# A nanobody on the helices and strand of a protein adenylyltransferase

The surface we looked at was a cluster of aromatic side chains on helices, with a β-strand running alongside and charged residues at the rim. It belonged to a protein adenylyltransferase from Methanocorpusculaceae, possibly just one domain of it, and the binder covering it was a nanobody. All structures and outcomes here were predicted by a model, and none was measured in an experiment.

The target sequence: MSIRQTVLETLEHEYPYLQERFGLVQLRLFGSVSRGEDSEESDIDLLYIFKPEYETYQNLFALHEYLTELFGRKVDLVSEEWSGERFLSVVLQDAVTCSAGGMA

The starting nanobody: EVQLVESGGGLVQPGGSLRLSCAASGVTFDNDVMGWFRQAPGKGREFVATHLIGDGIQRTNYADSVKGRFTISRDNAGNSVYLQMNSLRAEDTAVYYCLFHDLRGFTFSMEDVYWGQGTQVTVSS

Predicted structure:
Amino acid sequence: MSIRQTVLETLEHEYPYLQERFGLVQLRLFGSVSRGEDSEESDIDLLYIFKPEYETYQNLFALHEYLTELFGRKVDLVSEEWSGERFLSVVLQDAVTCSAGGMA
Amino acid sequence: EVQLVESGGGLVQPGGSLRLSCAASGVTFDNDVMGWFRQAPGKGREFVATHLIGDGIQRTNYADSVKGRFTISRDNAGNSVYLQMNSLRAEDTAVYYCLFHDLRGFTFSMEDVYWGQGTQVTVSS
Repeated sequence: MSIRQTVLETLEHEYPYLQERFGLVQLRLFGSVSRGEDSEESDIDLLYIFKPEYETYQNLFALHEYLTELFGRKVDLVSEEWSGERFLSVVLQDAVTCSAGGMA
Repeated sequence: EVQLVESGGGLVQPGGSLRLSCAASGVTFDNDVMGWFRQAPGKGREFVATHLIGDGIQRTNYADSVKGRFTISRDNAGNSVYLQMNSLRAEDTAVYYCLFHDLRGFTFSMEDVYWGQGTQVTVSS
């Protein structure tokens, strides 16, 4: 049974806190969970963008620890800004964005 | 196989200095982070300093509590990272762990993080 809905609901609930604490501009779910094709062994794959002043290894490490604890499962974080255009064109087709809602 | 060996810990008086070393083997230094975390008794692991290299950039970052006192450096030829610790205080007492994080895959995953076994630093009169 897919964890897609649970992951999306959790991210929606937590996103305001994640933005404030970690300086996120954007967070998107992608990969097998975003497509509802996940198994019990699947990682949760997320694309992120930080505000420039939050773009540090320690912040990324802390975000990863927080999300791993939150979901109780392996989390993989991929920089949207450092990803190639080909990769993004594929994953964004099925990605679900967790941005703050008020943005058009 | 990645292996990290720390050295240079010990007992030192407040205000003193120590230099920690971490020798890495089984690594290629081209897109990675090396650095130091520490853990005091009864506390969680705490970030100390990192040195990132990749895509033509190098960056160092320090915890606020050690800025101006600690300096991280890297020896490319020797596959080593160092932490120079000056003006040591009692609160710096901890086990210090070397870290290597392979960023060549461009995905942040704990499977690509390697830790040393740690070296004890004790700051006491």

Numbering ran sequentially along each chain, without an antibody numbering scheme. At the start, the nanobody surrounded target Y57 with V33 from CDR1, T50 from CDR2, and L99, H101 and F108 from CDR3. Its framework residues F37, R45 and W115 met target F61, while CDR3 followed the target strand past D76, L77 and V78. A script chose the edits, and each mutant was built from, and compared with, the best design so far.

## CDR3 and the surroundings of target Y57

We began with two CDR3 edits, F106V and T107I, and the mutant ranked worse. Position 106, which had grazed target L77 and V78, now grazed W82 and S83, while 107 kept target V78 but traded D76 for F87. The whole nanobody shifted: its F108 lost target F61 and H64, its L99 lost Y57, and its E111 approached the like charges of D43 and D76. Those changes plausibly explained the result, though neither edit could be blamed alone.

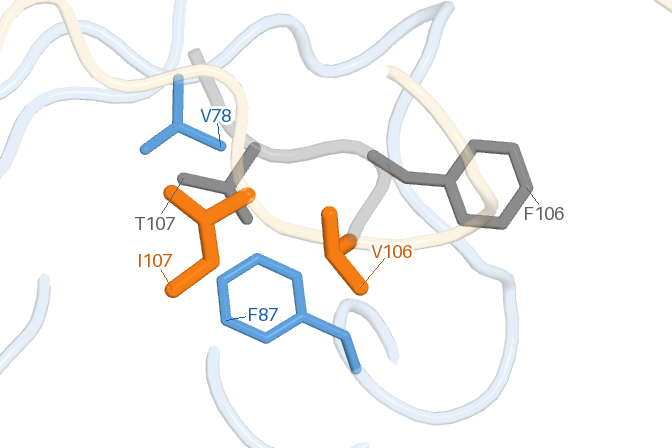
F106V and T107I near target V78 and F87, with the old binder laid onto the new pose, old side chains in gray, new ones in orange and target residues in blue. Each close-up shows one of several predicted models, with close polar atoms joined by dashes; only those that persist from model to model count as bonds in the text.

V33N, in CDR1, was predicted to bind far worse. The valine had rested against target Y57, and with asparagine the model could no longer place the nanobody reliably. One likely reason was that an amide needs hydrogen-bond partners, which a nonpolar contact with a ring would not supply.

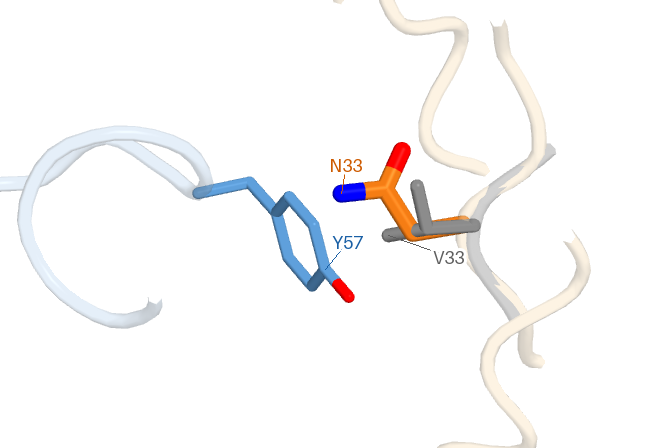
V33N beside target Y57, with the mutant laid onto the earlier design's pose.

With H101V, in CDR3, predicted binding was greatly reduced. The histidine had both lain against target Y57 and hydrogen-bonded to it. A valine side chain cannot make that bond, which suggested that polarity mattered here, although the mutant's pose was too uncertain to confirm it.

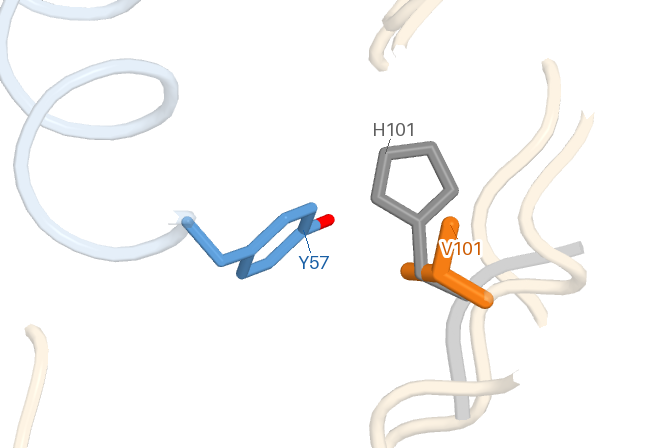
H101V and target Y57.

S109H left predicted binding essentially unchanged. Like the serine, this CDR3 histidine hydrogen-bonded to target D76, and it also leaned against that residue. Nearby, the nanobody's F106 gained a backbone hydrogen bond to target S79 and a contact with W82, while its T107 lost D76. The extra contacts brought no clear advantage, so the serine stayed.

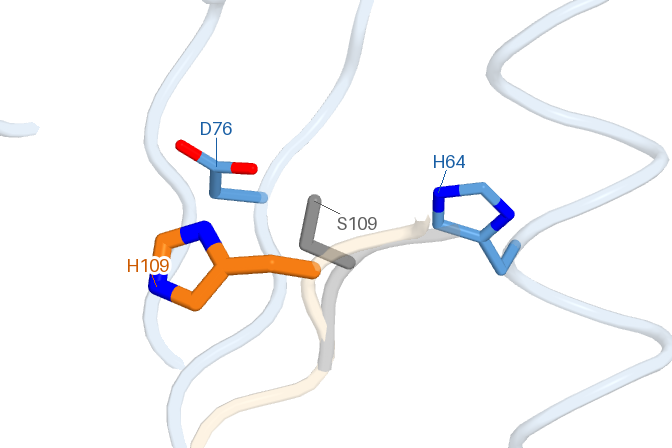
S109H with target H64 and D76.

The mutant carrying L99V ranked worse. This CDR3 leucine had been one of the side chains against target Y57, and the valine version gave no dependable pose. Valine is just as nonpolar but shorter, so it may have lacked the reach to fill the space.

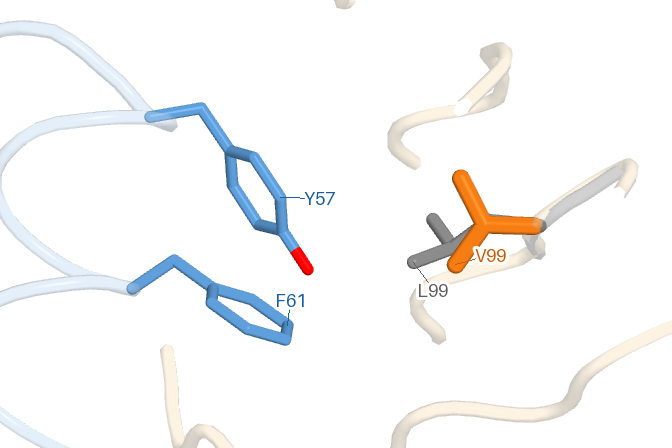
L99V near target Y57 and F61, with the mutant overlaid on the earlier design's pose.

T107A and V113I, both in CDR3, together ranked about the same as the best design so far. The alanine met target F87 in place of D76 and V78, and position 113 went from brushing target Y57 to resting on F61. The nanobody moved, too. Its F37 reached target Y57, its F47 made a backbone hydrogen bond to Q58, and its L99 switched from Y57 to F61, but its F108 lost Y57 and L60. Gains and losses apparently balanced, and the pair was not kept.

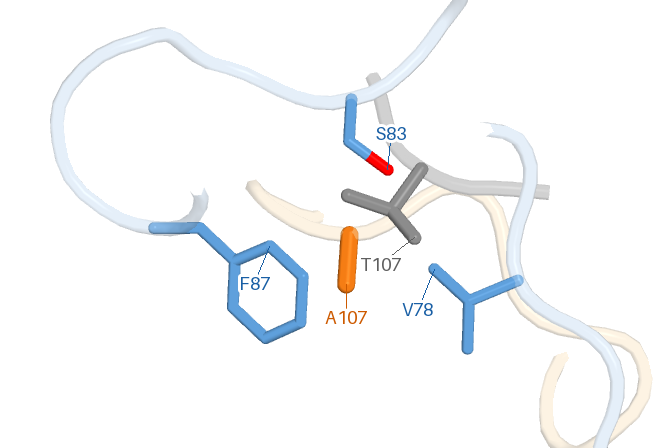
T107A with target V78, S83 and F87, the old binder laid onto the new pose.

The combination of T50F in CDR2 and F108T in CDR3 was predicted to weaken binding. T50 had touched target Y57. F108 had spanned target Y57, L60, F61, H64 and L77, with its backbone hydrogen-bonded to L77. No trustworthy pose emerged, so we could not tell whether crowding at 50, loss of the ring at 108, or both were responsible. The starting nanobody remained the best design so far.

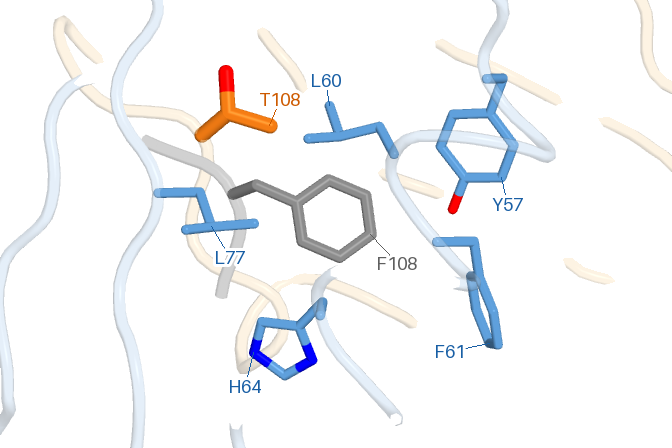
F108T among target Y57, L60, F61, H64 and L77, with the mutant placed on the earlier design's pose.

## Target W82 and Y57

G54I in CDR2, together with H101N in CDR3, was predicted to bind better. The glycine had had no consistent partner, whereas the isoleucine laid a hydrophobic side chain on target W82. The asparagine kept both of the histidine's interactions with target Y57, including the hydrogen bond that valine could not offer. The nanobody's F106 also gained W82 and a backbone bond to target S79, while its F108 lost its packing against L77. Fuller coverage of the tryptophan was a reasonable explanation, but the edits were not tested separately. Both were carried forward.

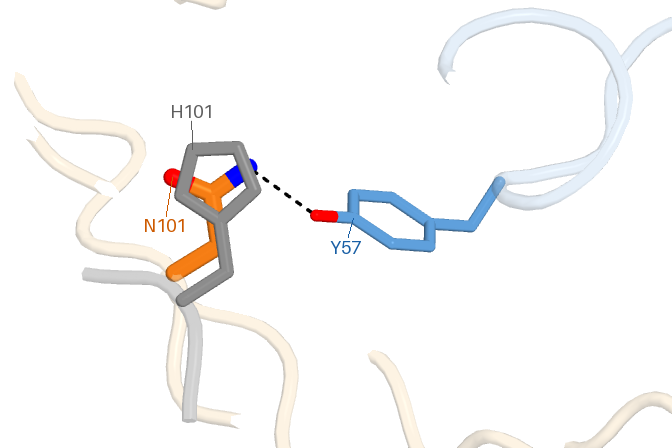
H101N beside target Y57.

V33A improved predicted binding and was kept as well. The alanine touched target Y57 just as the valine had, so the contacts alone did not explain the gain. Taken with the asparagine result, it suggested that this CDR1 position suited a small nonpolar side chain, perhaps because that let the tyrosine sit closer.

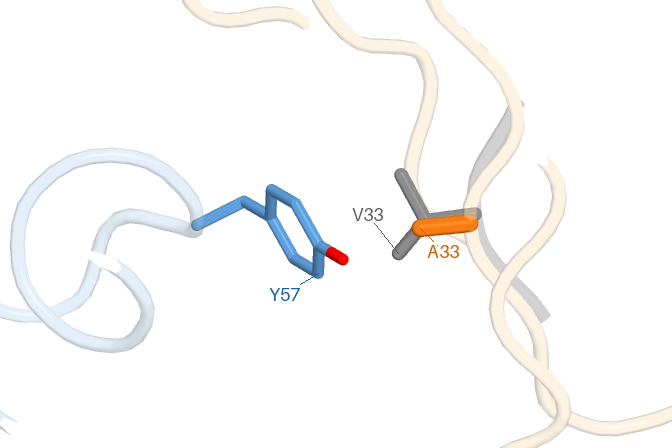
V33A against target Y57.

## CDR3 beside the strand and target H64

For T107N, predicted binding was reduced. Asparagine contacted target D76 and V78, exactly the threonine's partners, leaving no obvious cause. Threonine's branched shape might have suited a position along a strand, but the earlier paired edits, with branched isoleucine ranking worse and alanine about level, supported no simple rule.

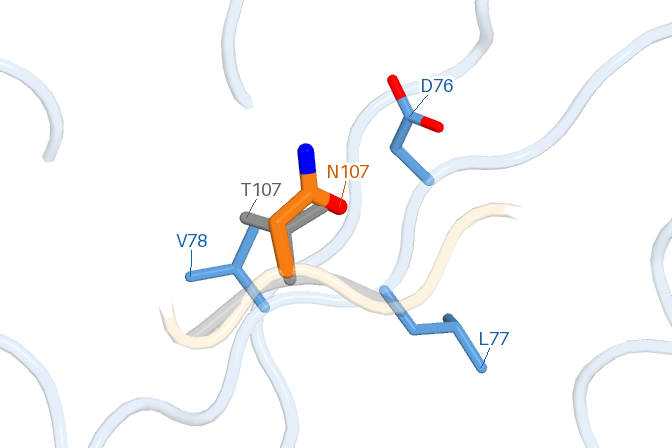
T107N with target D76, L77 and V78.

M110S was predicted to stabilize the complex, and it became the best design so far. The methionine had lain against target H64, which the serine only grazed, and the nanobody's L99 gained a contact with target F61. So here a design improved while giving up a contact. Removing a long, flexible side chain may have allowed CDR3 to settle more closely onto the helical patch.

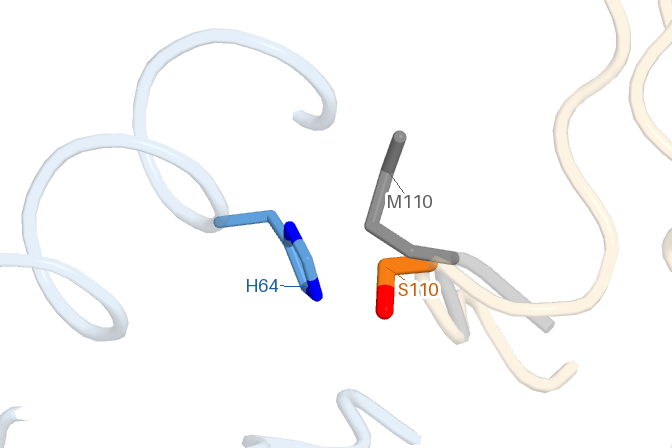
M110S next to target H64.

E111D made no clear difference to predicted binding and was not adopted. The shorter aspartate preserved the salt bridge to target K74, though it no longer packed against that lysine, and the nanobody's I57 lost target W82. At this rim position, the negative charge seemed to matter more than the length of the side chain carrying it.

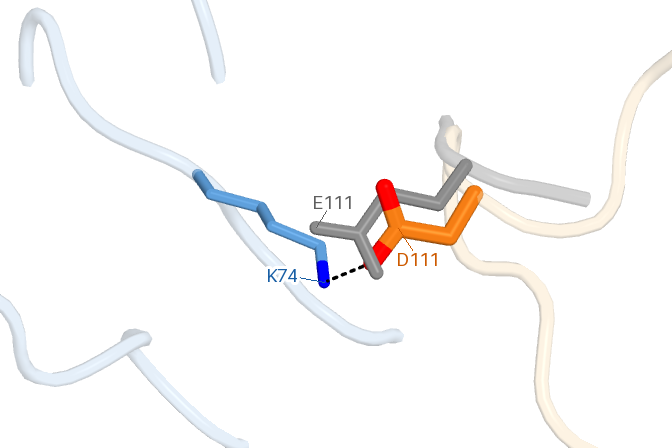
E111D and target K74.

## The aromatic patch

L99D was predicted to destabilize the complex severely. By now the leucine touched both target Y57 and F61, and with aspartate the model found no convincing pose. Burying a carboxylate between two aromatic rings would strip away its water with little compensation. Together with valine, this suggested that the position needed both hydrophobicity and reach.

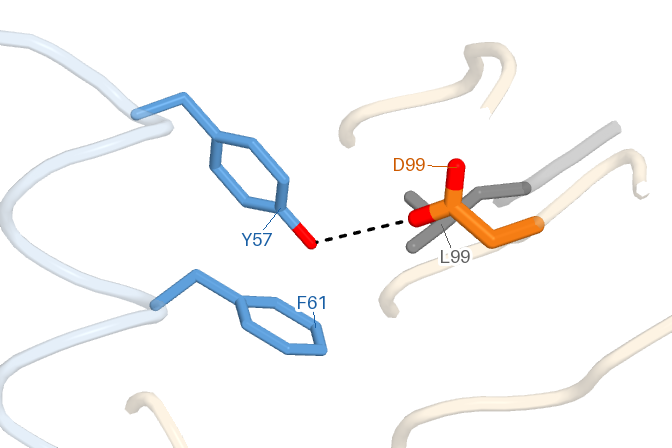
L99D with target Y57 and F61.

The mutant with T50L and F106V ranked far worse. Both new side chains kept their predecessors' partners: target Y57 for position 50, and W82 plus the backbone bond to S79 for position 106. The losses were elsewhere, as the nanobody's N61 left target T56 and its L99 left Y57. A bulkier residue at 50 could have displaced its neighbours, or valine could have covered W82 less well, but the pair did not separate these possibilities.

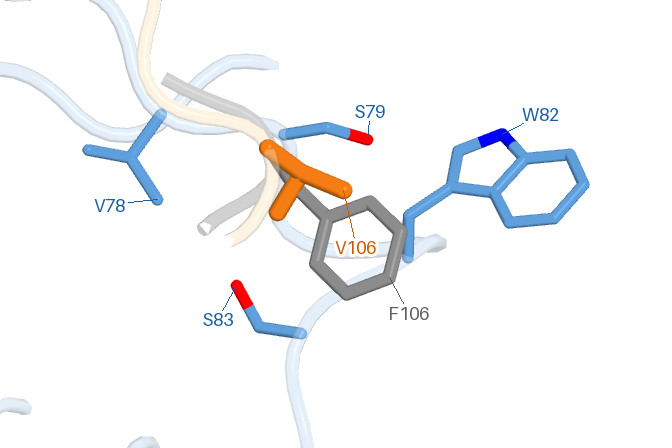
F106V with target V78, S79, W82 and S83.

F108W was predicted to weaken binding sharply. The tryptophan retained target Y57, L60, F61 and H64, kept the backbone bond to L77, and even added a hydrogen bond to H64. But look at its neighbours: the nanobody's F106 lost its backbone bond to target S79, its T107 lost D76, and its I57 lost W82. The larger ring probably pushed the loop out of its fit along the strand, at a cost that the new bond could not repay.

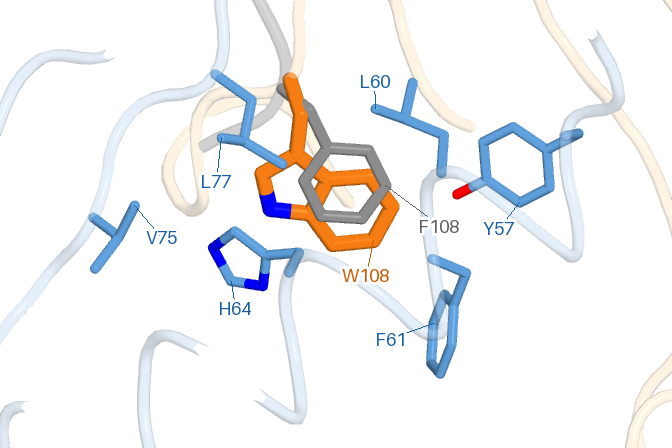
F108W among target Y57, L60, F61, H64, V75 and L77.

## CDR2 and target W82

D55G in CDR2 and V113I in CDR3 together were predicted to strengthen binding, and both were kept. The aspartate had pressed against target W82, which the glycine merely brushed. Position 113 went from no regular contact to a light touch on target F61. The gain came even though the nanobody's E111 drew near the like charge of target D43. Taking a charge away from the tryptophan, or loosening CDR2, might have helped, but neither edit was tested alone.

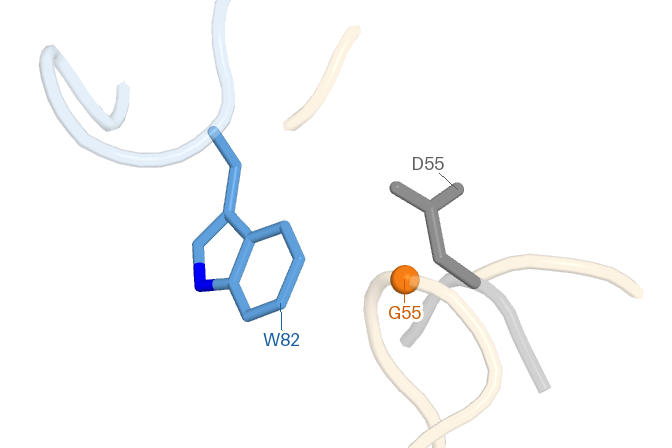
D55G beside target W82.

With I57Y in CDR2 and T107S in CDR3, predicted binding was reduced. The new tyrosine lay on target W82 as the isoleucine had. The serine, lacking threonine's methyl group, only skimmed target D76, L77 and V78. The nanobody's R59 also lost its salt bridge to target E55, although its E111 moved clear of D43. Looser strand packing and the missing salt bridge may both have contributed, and the pair was dropped.

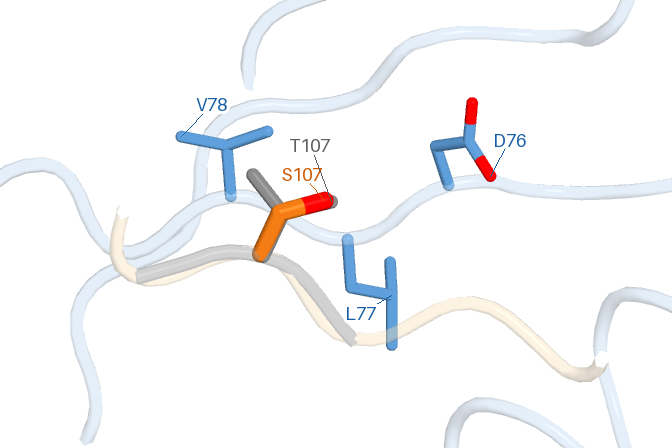
T107S with target D76, L77 and V78.

## What this target wants from a binder

The best design overall carried V33A, G54I, D55G, H101N, M110S and V113I. It ranked far better than the starting nanobody, and its interface was predicted with confidence.

Its sequence: EVQLVESGGGLVQPGGSLRLSCAASGVTFDNDAMGWFRQAPGKGREFVATHLIIGGIQRTNYADSVKGRFTISRDNAGNSVYLQMNSLRAEDTAVYYCLFNDLRGFTFSSEDIYWGQGTQVTVSS

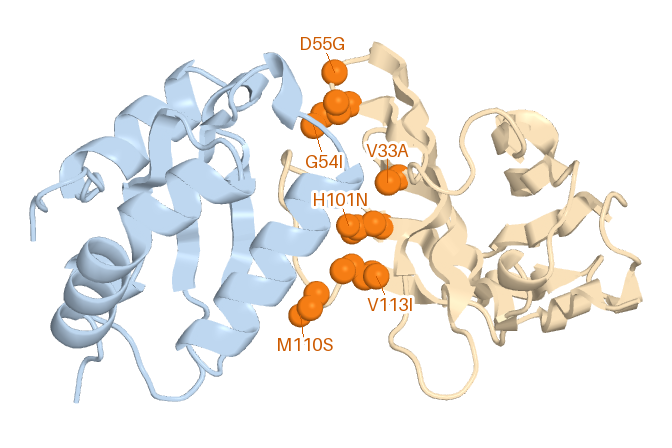
The whole final complex, with the target in pale blue, the binder in pale orange and the side chains that differ from the start as orange spheres.

The predictions favored a close fit around target Y57 and F61. On the nanobody, that meant a small nonpolar residue at 33, leucine at 99, a hydrogen-bonding side chain at 101 and phenylalanine at 108, with framework F37 and W115 against target F61. Threonine remained at 50, where larger residues were tried only in pairs.

Along the target strand, the favored design made backbone hydrogen bonds from its F106 to S79 and from its F108 to L77, with threonine between them. Target W82 was covered by the nanobody's hydrophobic I54, I57 and F106, with glycine at 55. At the rim, serine or histidine at 109 served target D76, either acidic residue at 111 served K74, and the nanobody's R59 paired with E55. Position 110 did better with serine than with methionine.

What the predictions argued against was an amide at 33 or 107, a charged or shortened side chain at 99, valine in place of the polar residue at 101, and extra bulk at 108. On this surface, they favored side chains that fitted without disturbing their neighbours over those that simply added contacts.